An arginine on the target meets our starting binder in several ways at once: through a salt bridge, through hydrogen bonds to the backbone, and against an aromatic ring. That target is a Nostoc protein containing a TetR/AcrR family C-terminal ligand-binding domain, and the binder is a 63-residue, three-helix miniprotein. Every structure and binding effect here is computed, not measured.

Target: MMHGVVYLVTNPDNPSSCLVAQSLLACADPDDPLHQELVERRAADELAIRDRFERAVSEGDLPPDADPTALARFVLTVNFGLSGQAASGASRTELLQVVQTALKACPILD

Starting binder: SNSDDIRELRKRLFELIDQLENPRNFIAALIIGQAALLEREDMSDDEIYEKVKKAVEKMKKEE

Predicted structure:
């Protein structure tokens, strides 16, 4: 699964904290070529995850009224937030607390 | 590491995670996989892969 924010944060050729701030700004600036790359990567990831959930609906592993697009966006939003928290210095323990909370909040996990 | 290496690691992780049939497990593994990728500065790509593989294998046994 391609995650553009993690790629930018972990690139060893970039300054550490300054690059993280610029990556967040590039996500907001539509004229930056990096913004366009991140948009395309997010869209490709969303489609792959959505297709897997659509398959789950068709196979009876999710109810027929499940929303595969919304579920895919939920996962990606959590993963982008984890990247931002890590870049801001969150510990492994703090990130795991976010993971646990996200899994409890997702409707299909009930 | 360079962009080609992380792309290959992400592809390998997705192949592991895609084996999960249960949607709850699939979502959990995607989020766990992202958390593991964030450890790349402290762990090698092979160590990250094995960590996620163990999690996926445990989830598969419970399916």
């Amino acid at each position: 699964m391609m995650h553009g924010v993690v790629y930018l944060v972990t690139n060893p050729d970039n300054p550490s904290s300054c690059l993280v701030a610029q990556s967040l700004l590039a996500c907001a600036d539509p004229d930056d070529p990096l913004h366009q790359e991140l948009v395309e990567r997010r869209a490709a990831d969303e489609l792959a995850i959505r297709d897997r959930f659509e398959r789950a609906v068709s196979e009876g592993d999710l109810p027929p009224d499940a929303d595969p697009t919304a579920l895919a966006r939920f996962v990606l939003t959590v993963n982008f937030g984890l990247s931002g928290q890590a870049a801001s210095g969150a510990s492994r323990t703090e990130l795991l607390q976010v993971v646990q909370t996200a899994l409890k909040a997702c409707p299909i996990l009930d | 590491s360079n962009s080609d290496d992380i792309r290959e690691l992400r592809k390998r992780l997705f192949e592991l995670i895609d084996q999960l049939e249960n949607p709850r497990n699939f979502i959990a593994a995607l989020i766990i996989g992202q958390a593991a990728l964030l450890e790349r500065e402290d762990m090698s790509d092979d160590e990250i892969y094995e960590k996620v593989k163990k999690a996926v294998e445990k989830m598969k046994k419970e399916e």

The arginine is the target's R52, and beside it runs a largely hydrophobic surface covered by the binder's second helix. All replacements are in the binder.

The first candidate combines R10→K, D18→T and A28→K. R10 touches the target's M2 and H3, D18 pairs with its R52 and R55, and A28 rests on its L103. Would this beat the starting design?

Result: Probably not; it is predicted to fall far short, with no reliable pose. Lost salt bridges or a lysine crowding L103 could be responsible, but the replacements cannot be separated.

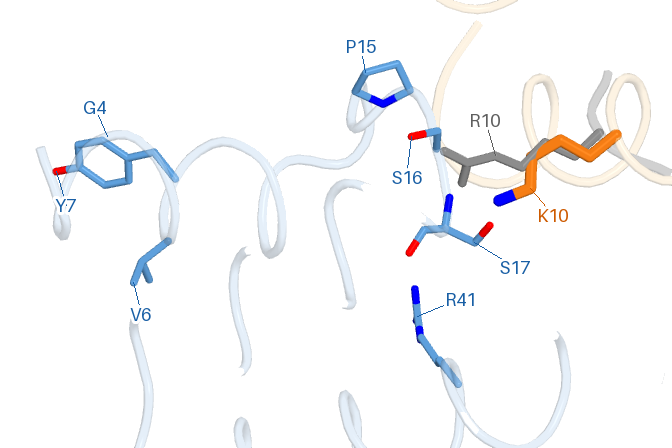
R10→K, with the old side chain gray, the new one orange and target residues, including V6, Y7 and R41, blue. Throughout, dashed lines are the polar contacts of just the one model drawn; a bond that most other predictions lack is treated as absent in the text.

M43→K changes a loop residue with no steady target contact. What does it do to affinity?

Result: It lowers predicted affinity and leaves the binding pose uncertain. The contacts offer no explanation.

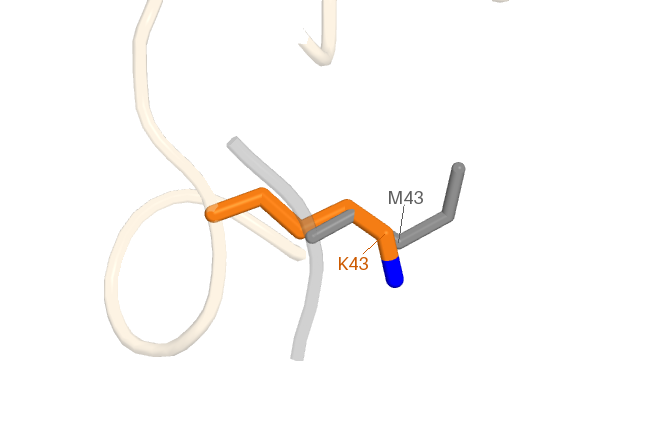
M43→K, with no target residue near enough to draw.

Take S1→A, R7→V and A28→S together. S1 has no lasting contact, R7 lies near the target's similarly charged R41, and A28 touches its L103. Stronger or weaker?

Result: Weaker, by prediction, with no dependable pose. A polar serine may suit L103 poorly, though it is not tested alone.

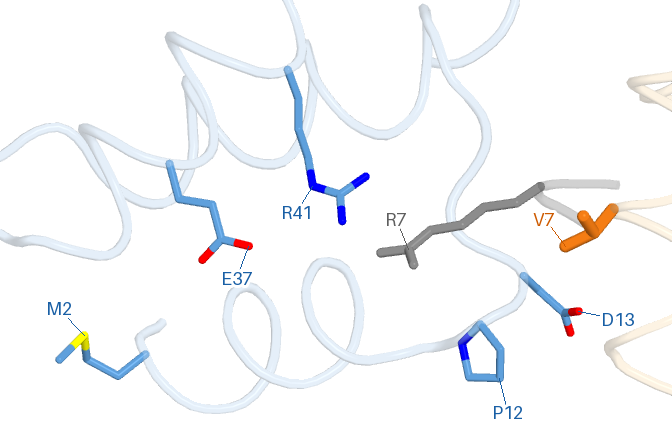
R7→V near the target's M2, E37 and R41.

R10→Y replaces the arginine that lies against the target's M2 and hydrogen-bonds to the backbone of H3. Would it bind better?

Result: Probably not; it is expected to fall short. No trustworthy pose emerges, so blaming a lost hydrogen bond is only a guess.

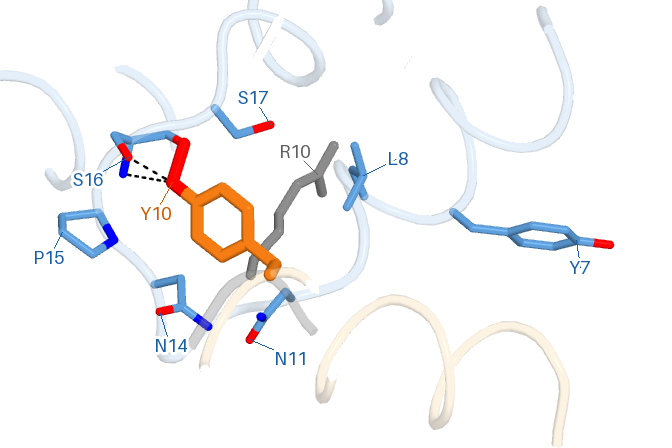
R10→Y near the target's Y7, L8 and P15.

R40, in the second helix, only grazes the target's T10. How does R40→P affect affinity?

Result: Predicted affinity drops, and the pose is unresolved. Proline lacks the backbone NH that a helix uses, so it may disturb the binder itself.

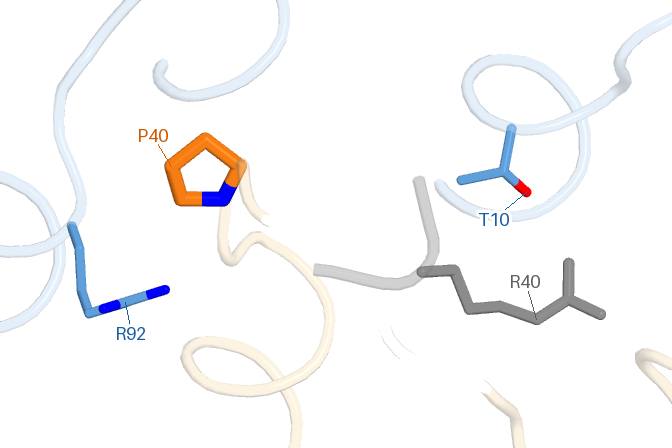
R40→P laid onto the earlier design's pose, with the target's T10 and R92.

I31 sits mid-helix against the target's V78 and V99. Is the I31→M candidate a stronger or weaker binder?

Result: Much stronger, by prediction, and it becomes the best design so far. M31 keeps those contacts and adds the target's F74, V75 and A102. The pose shifts, and the binder's R24 trades a hydrogen bond to L109's backbone for one to L103's, also pairing with D110. Methionine's longer, flexible chain probably fills space that isoleucine cannot reach.

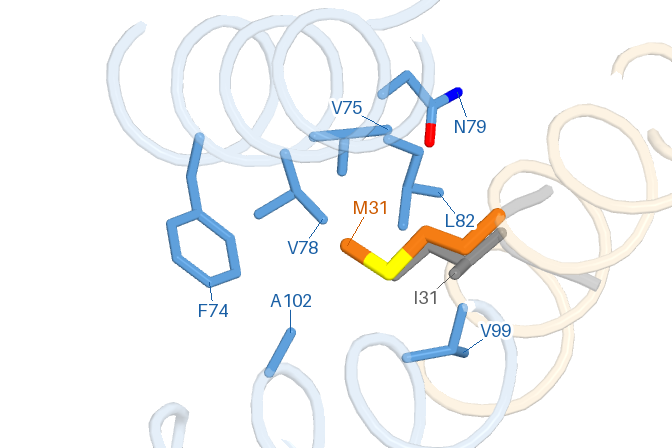
I31→M among the target's F74, V75, V78, V99 and A102.

S3→D puts a charge in the first helix, where serine makes no steady target contact. Would it beat the best design so far?

Result: Probably not; they are predicted to be about even. The pose moves, but D3 finds no lasting partner either, and we keep serine.

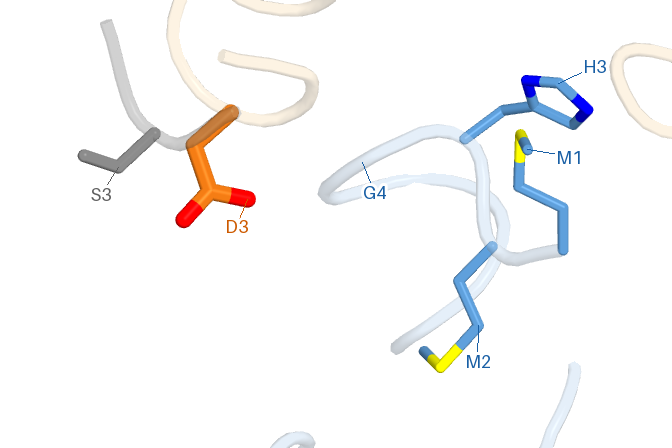
S3→D beside the target's M1, M2, H3 and G4.

I27 touches the target's F53, V75, L103 and L109. What does I27→M do to affinity?

Result: It raises predicted affinity, and we carry it forward. In a shifted pose, M27 also reaches the target's L71, F74 and C106. An unbranched chain seems to extend farther into this hydrophobic pocket.

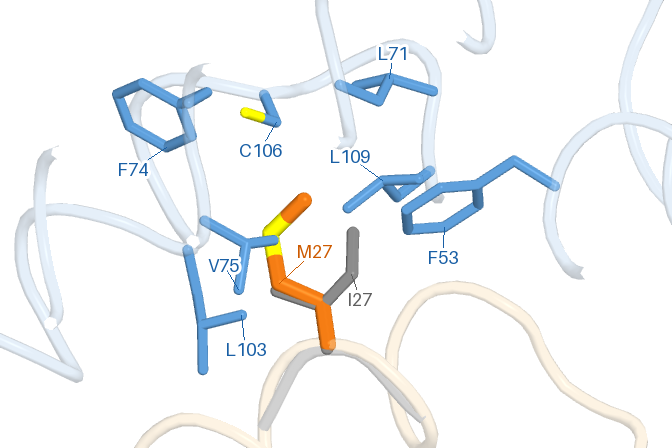
I27→M with the target's F53, L71, F74, L103 and C106.

R7→E reverses the positive charge lying near the target's R41. Stronger or weaker?

Result: Neither; the prediction is about level, so R7 stays. E7 forms a salt bridge with R41, while the pose shifts and the binder's E39 loses a hydrogen bond to the backbone of the target's R92. The changes may offset each other, or this pairing may be worth little.

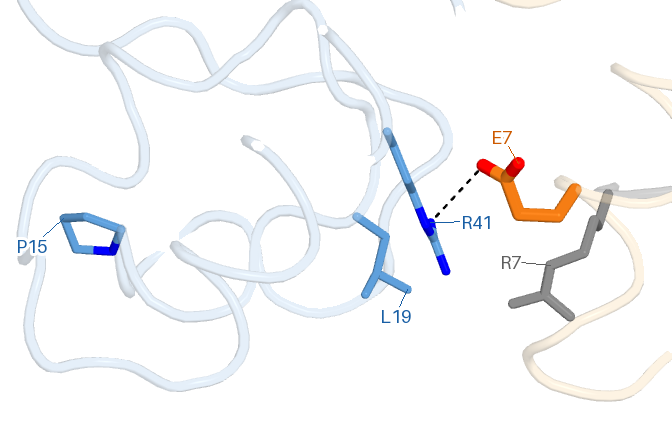
R7→E near the target's P15, L19 and R41.

P23, at the start of the second helix, nestles against the target's F53, A56, D61 and L62. Would P23→F improve binding?

Result: Probably not; predicted binding is far weaker, with no credible pose. The ring may be too bulky, and proline may also help shape the helix's beginning.

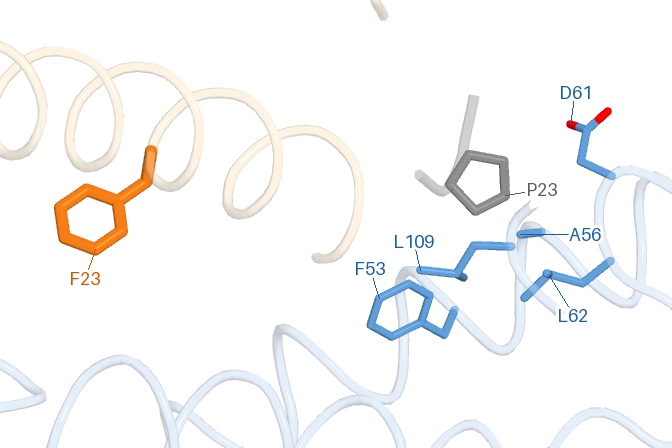
P23→F laid onto the earlier design's pose, with the target's F53, A56, D61 and L62.

M31 contacts the target's F74, V75, V78, V99 and A102. What happens to affinity with M31→V?

Result: Predicted affinity falls sharply. The pose shifts, and V31 retains only V78 and V99, as isoleucine did. Being hydrophobic is apparently not enough without reach.

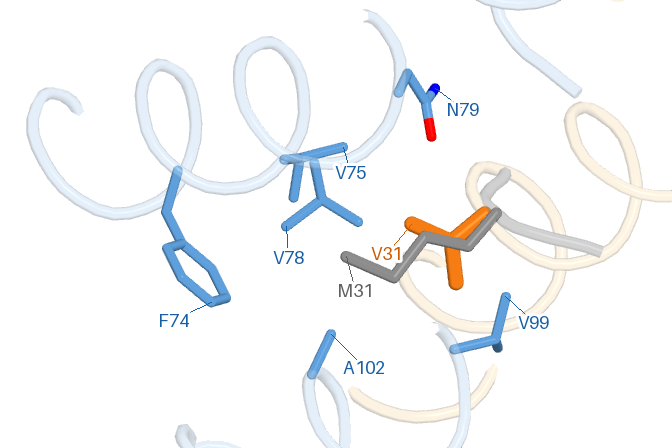
M31→V facing the target's F74, V78, V99 and A102.

M27 fills the pocket lined by the target's F53, L71, F74, V75, L103, C106 and L109. Is M27→S stronger or weaker?

Result: Far weaker, as modelled. S27 merely brushes the pocket, and the binder's M31 loses the target's F74. A small polar group probably leaves this greasy space unfilled.

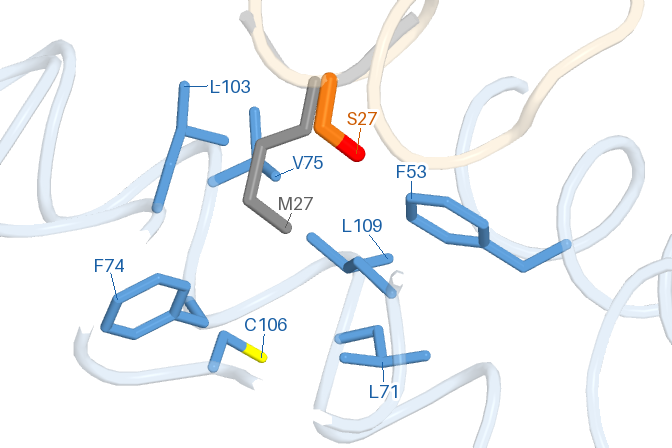
M27→S with the target's F53, V75, L103 and L109.

Now combine M27→F, L30→K and M31→Y. Both methionines touch the target's F74 and V75, while L30 lies on its I49 and V75. Would this candidate come out ahead?

Result: Probably not; it is predicted to trail badly, and no pose is convincing. Rigid rings may crowd the pocket, or lysine may bury a charge; we cannot tell which matters.

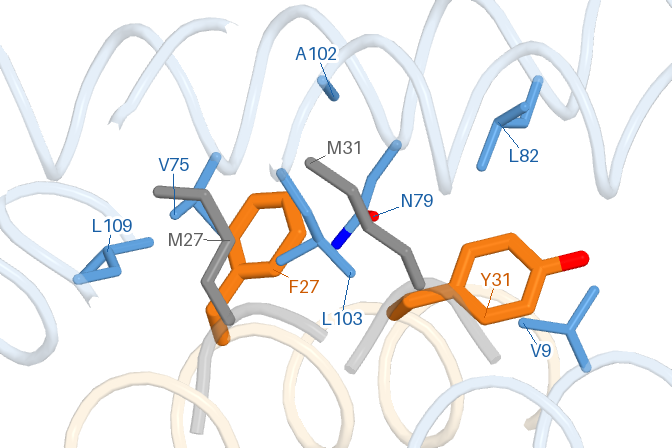
M27→F and M31→Y near the target's V75, N79, A102 and L103.

L38, farther along the helix, rests against the target's L82, S83 and A86. How does L38→E change affinity?

Result: Predicted affinity rises, and the replacement is kept. E38 hydrogen-bonds to the target's S83 and touches A86 and L95, though the binder's Q34 and E39 lose hydrogen bonds to the target's backbone. This edge of the site seems to suit a side chain that can answer serine's hydroxyl.

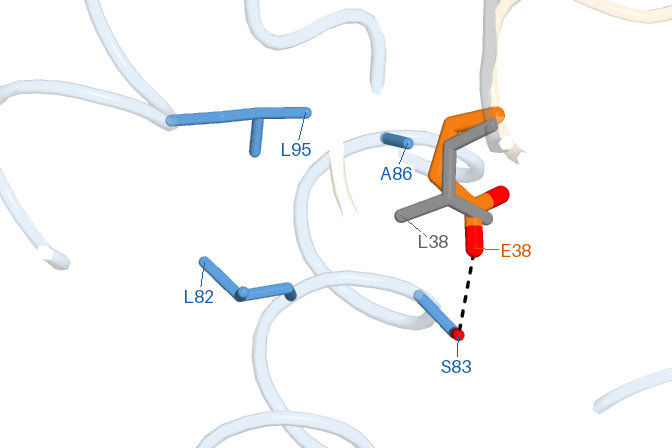
L38→E beside the target's L82, S83, A86 and L95.

Consider I17→A, E21→K and A35→V together. I17 has no steady contact, E21's backbone hydrogen-bonds to the target's R52, and A35 touches its L95. Stronger or weaker?

Result: Stronger, by prediction, and all three go forward. A17 still has no steady contact, K21 forms a salt bridge with the target's D61, and V35 adds L96. The binder's F14 and F26 gain the target's I49, while M27 loses L71. Packing or charge pairing could help, but this candidate cannot assign credit.

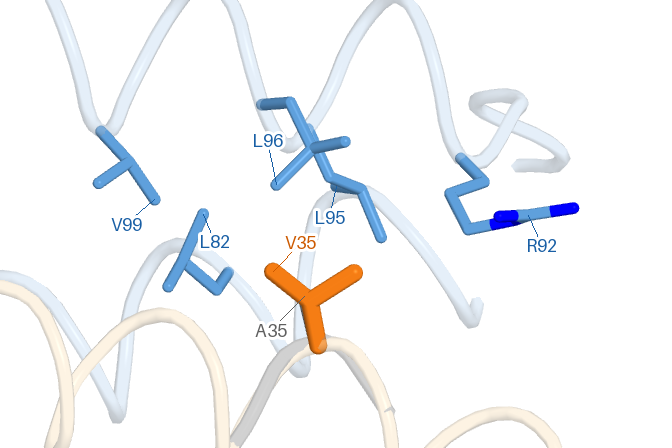
A35→V near the target's L95, L96 and V99.

Q34 lies against the target's N79 and L82 and hydrogen-bonds to its S83. Would Q34→P beat the best design so far?

Result: Probably not; predicted binding is much weaker. P34 keeps only L82, the pose shifts, and the binder's R24 and M27 lose the target's L109. Proline removes the polar side chain and probably distorts the helix too.

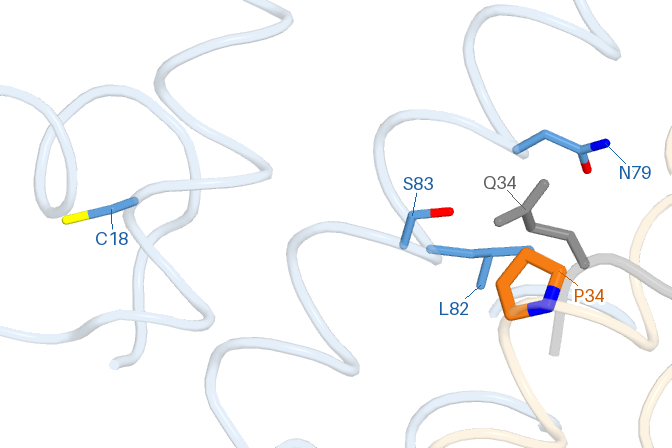
Q34→P with the target's N79, L82 and S83.

R7 still lies near the target's R41. What does R7→E do to affinity in the present design?

Result: It leaves predicted affinity about where it was, and is not kept. E7 touches R41 and pairs with the target's R42, so a salt bridge here again seems to add little.

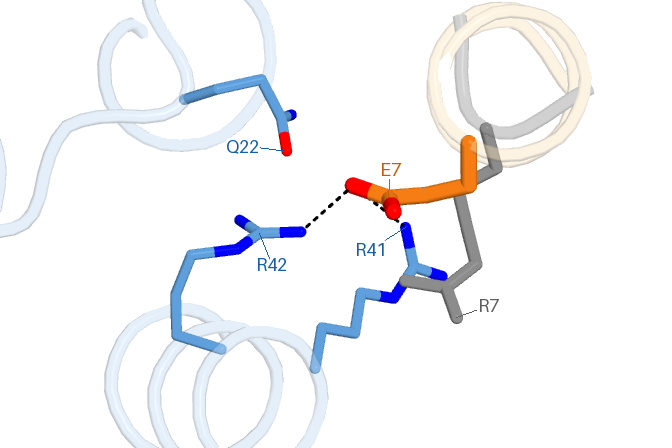
R7→E near the target's Q22, R41 and R42.

K21 pairs with the target's D61. Is the reversal, K21→E, stronger or weaker?

Result: Neither; it is predicted to be on par, so K21 stays. E21 gives up D61 and regains the backbone hydrogen bond to R52. The earlier three-part gain therefore probably owes more to A17, V35 or both.

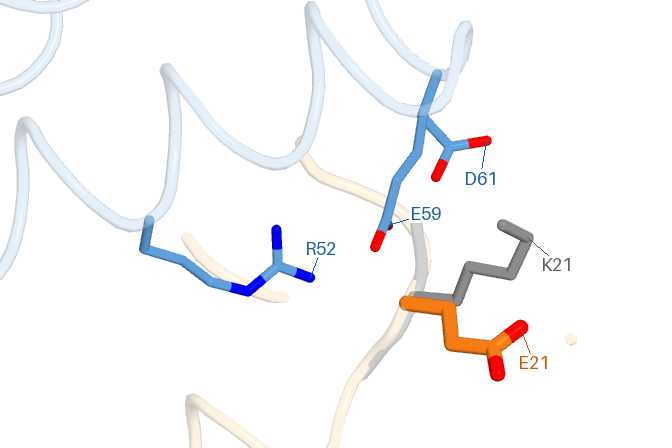
K21→E near the target's R52, E59 and D61.

The best design overall carries I17→A, E21→K, I27→M, I31→M, A35→V and L38→E. It has a confidently modelled interface and is predicted to bind far better than the start.

Final binder: SNSDDIRELRKRLFELADQLKNPRNFMAALMIGQVALEEREDMSDDEIYEKVKKAVEKMKKEE

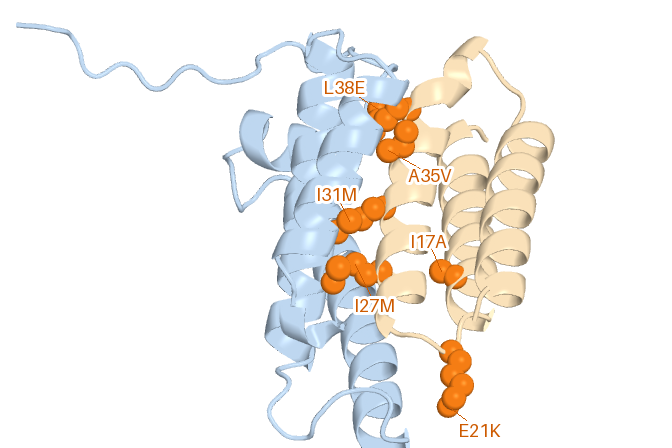
The final complex, with the target pale blue, the binder pale orange and side chains that differ from the start as orange spheres.

So what does this target want? The predictions favor long, flexible hydrophobic side chains at binder positions 27 and 31, with methionines reaching toward the target's F74 and V75. Around them, the favored design keeps compact P23 and A28, hydrophobic F26, L30 and V35, and polar Q34 and E38 facing the target's S83. Salt bridges from the binder's D18 to R52 and R55, R24 to D110, and E39 to R92 border this core, though none is tested alone.

The predictions disfavor short side chains at 27 or 31, a bulky ring at 23, proline at 34 or 40, and both tyrosine at 10 and lysine at 43. Charge swaps at 7 and 21 make little predicted difference, even when they create a salt bridge.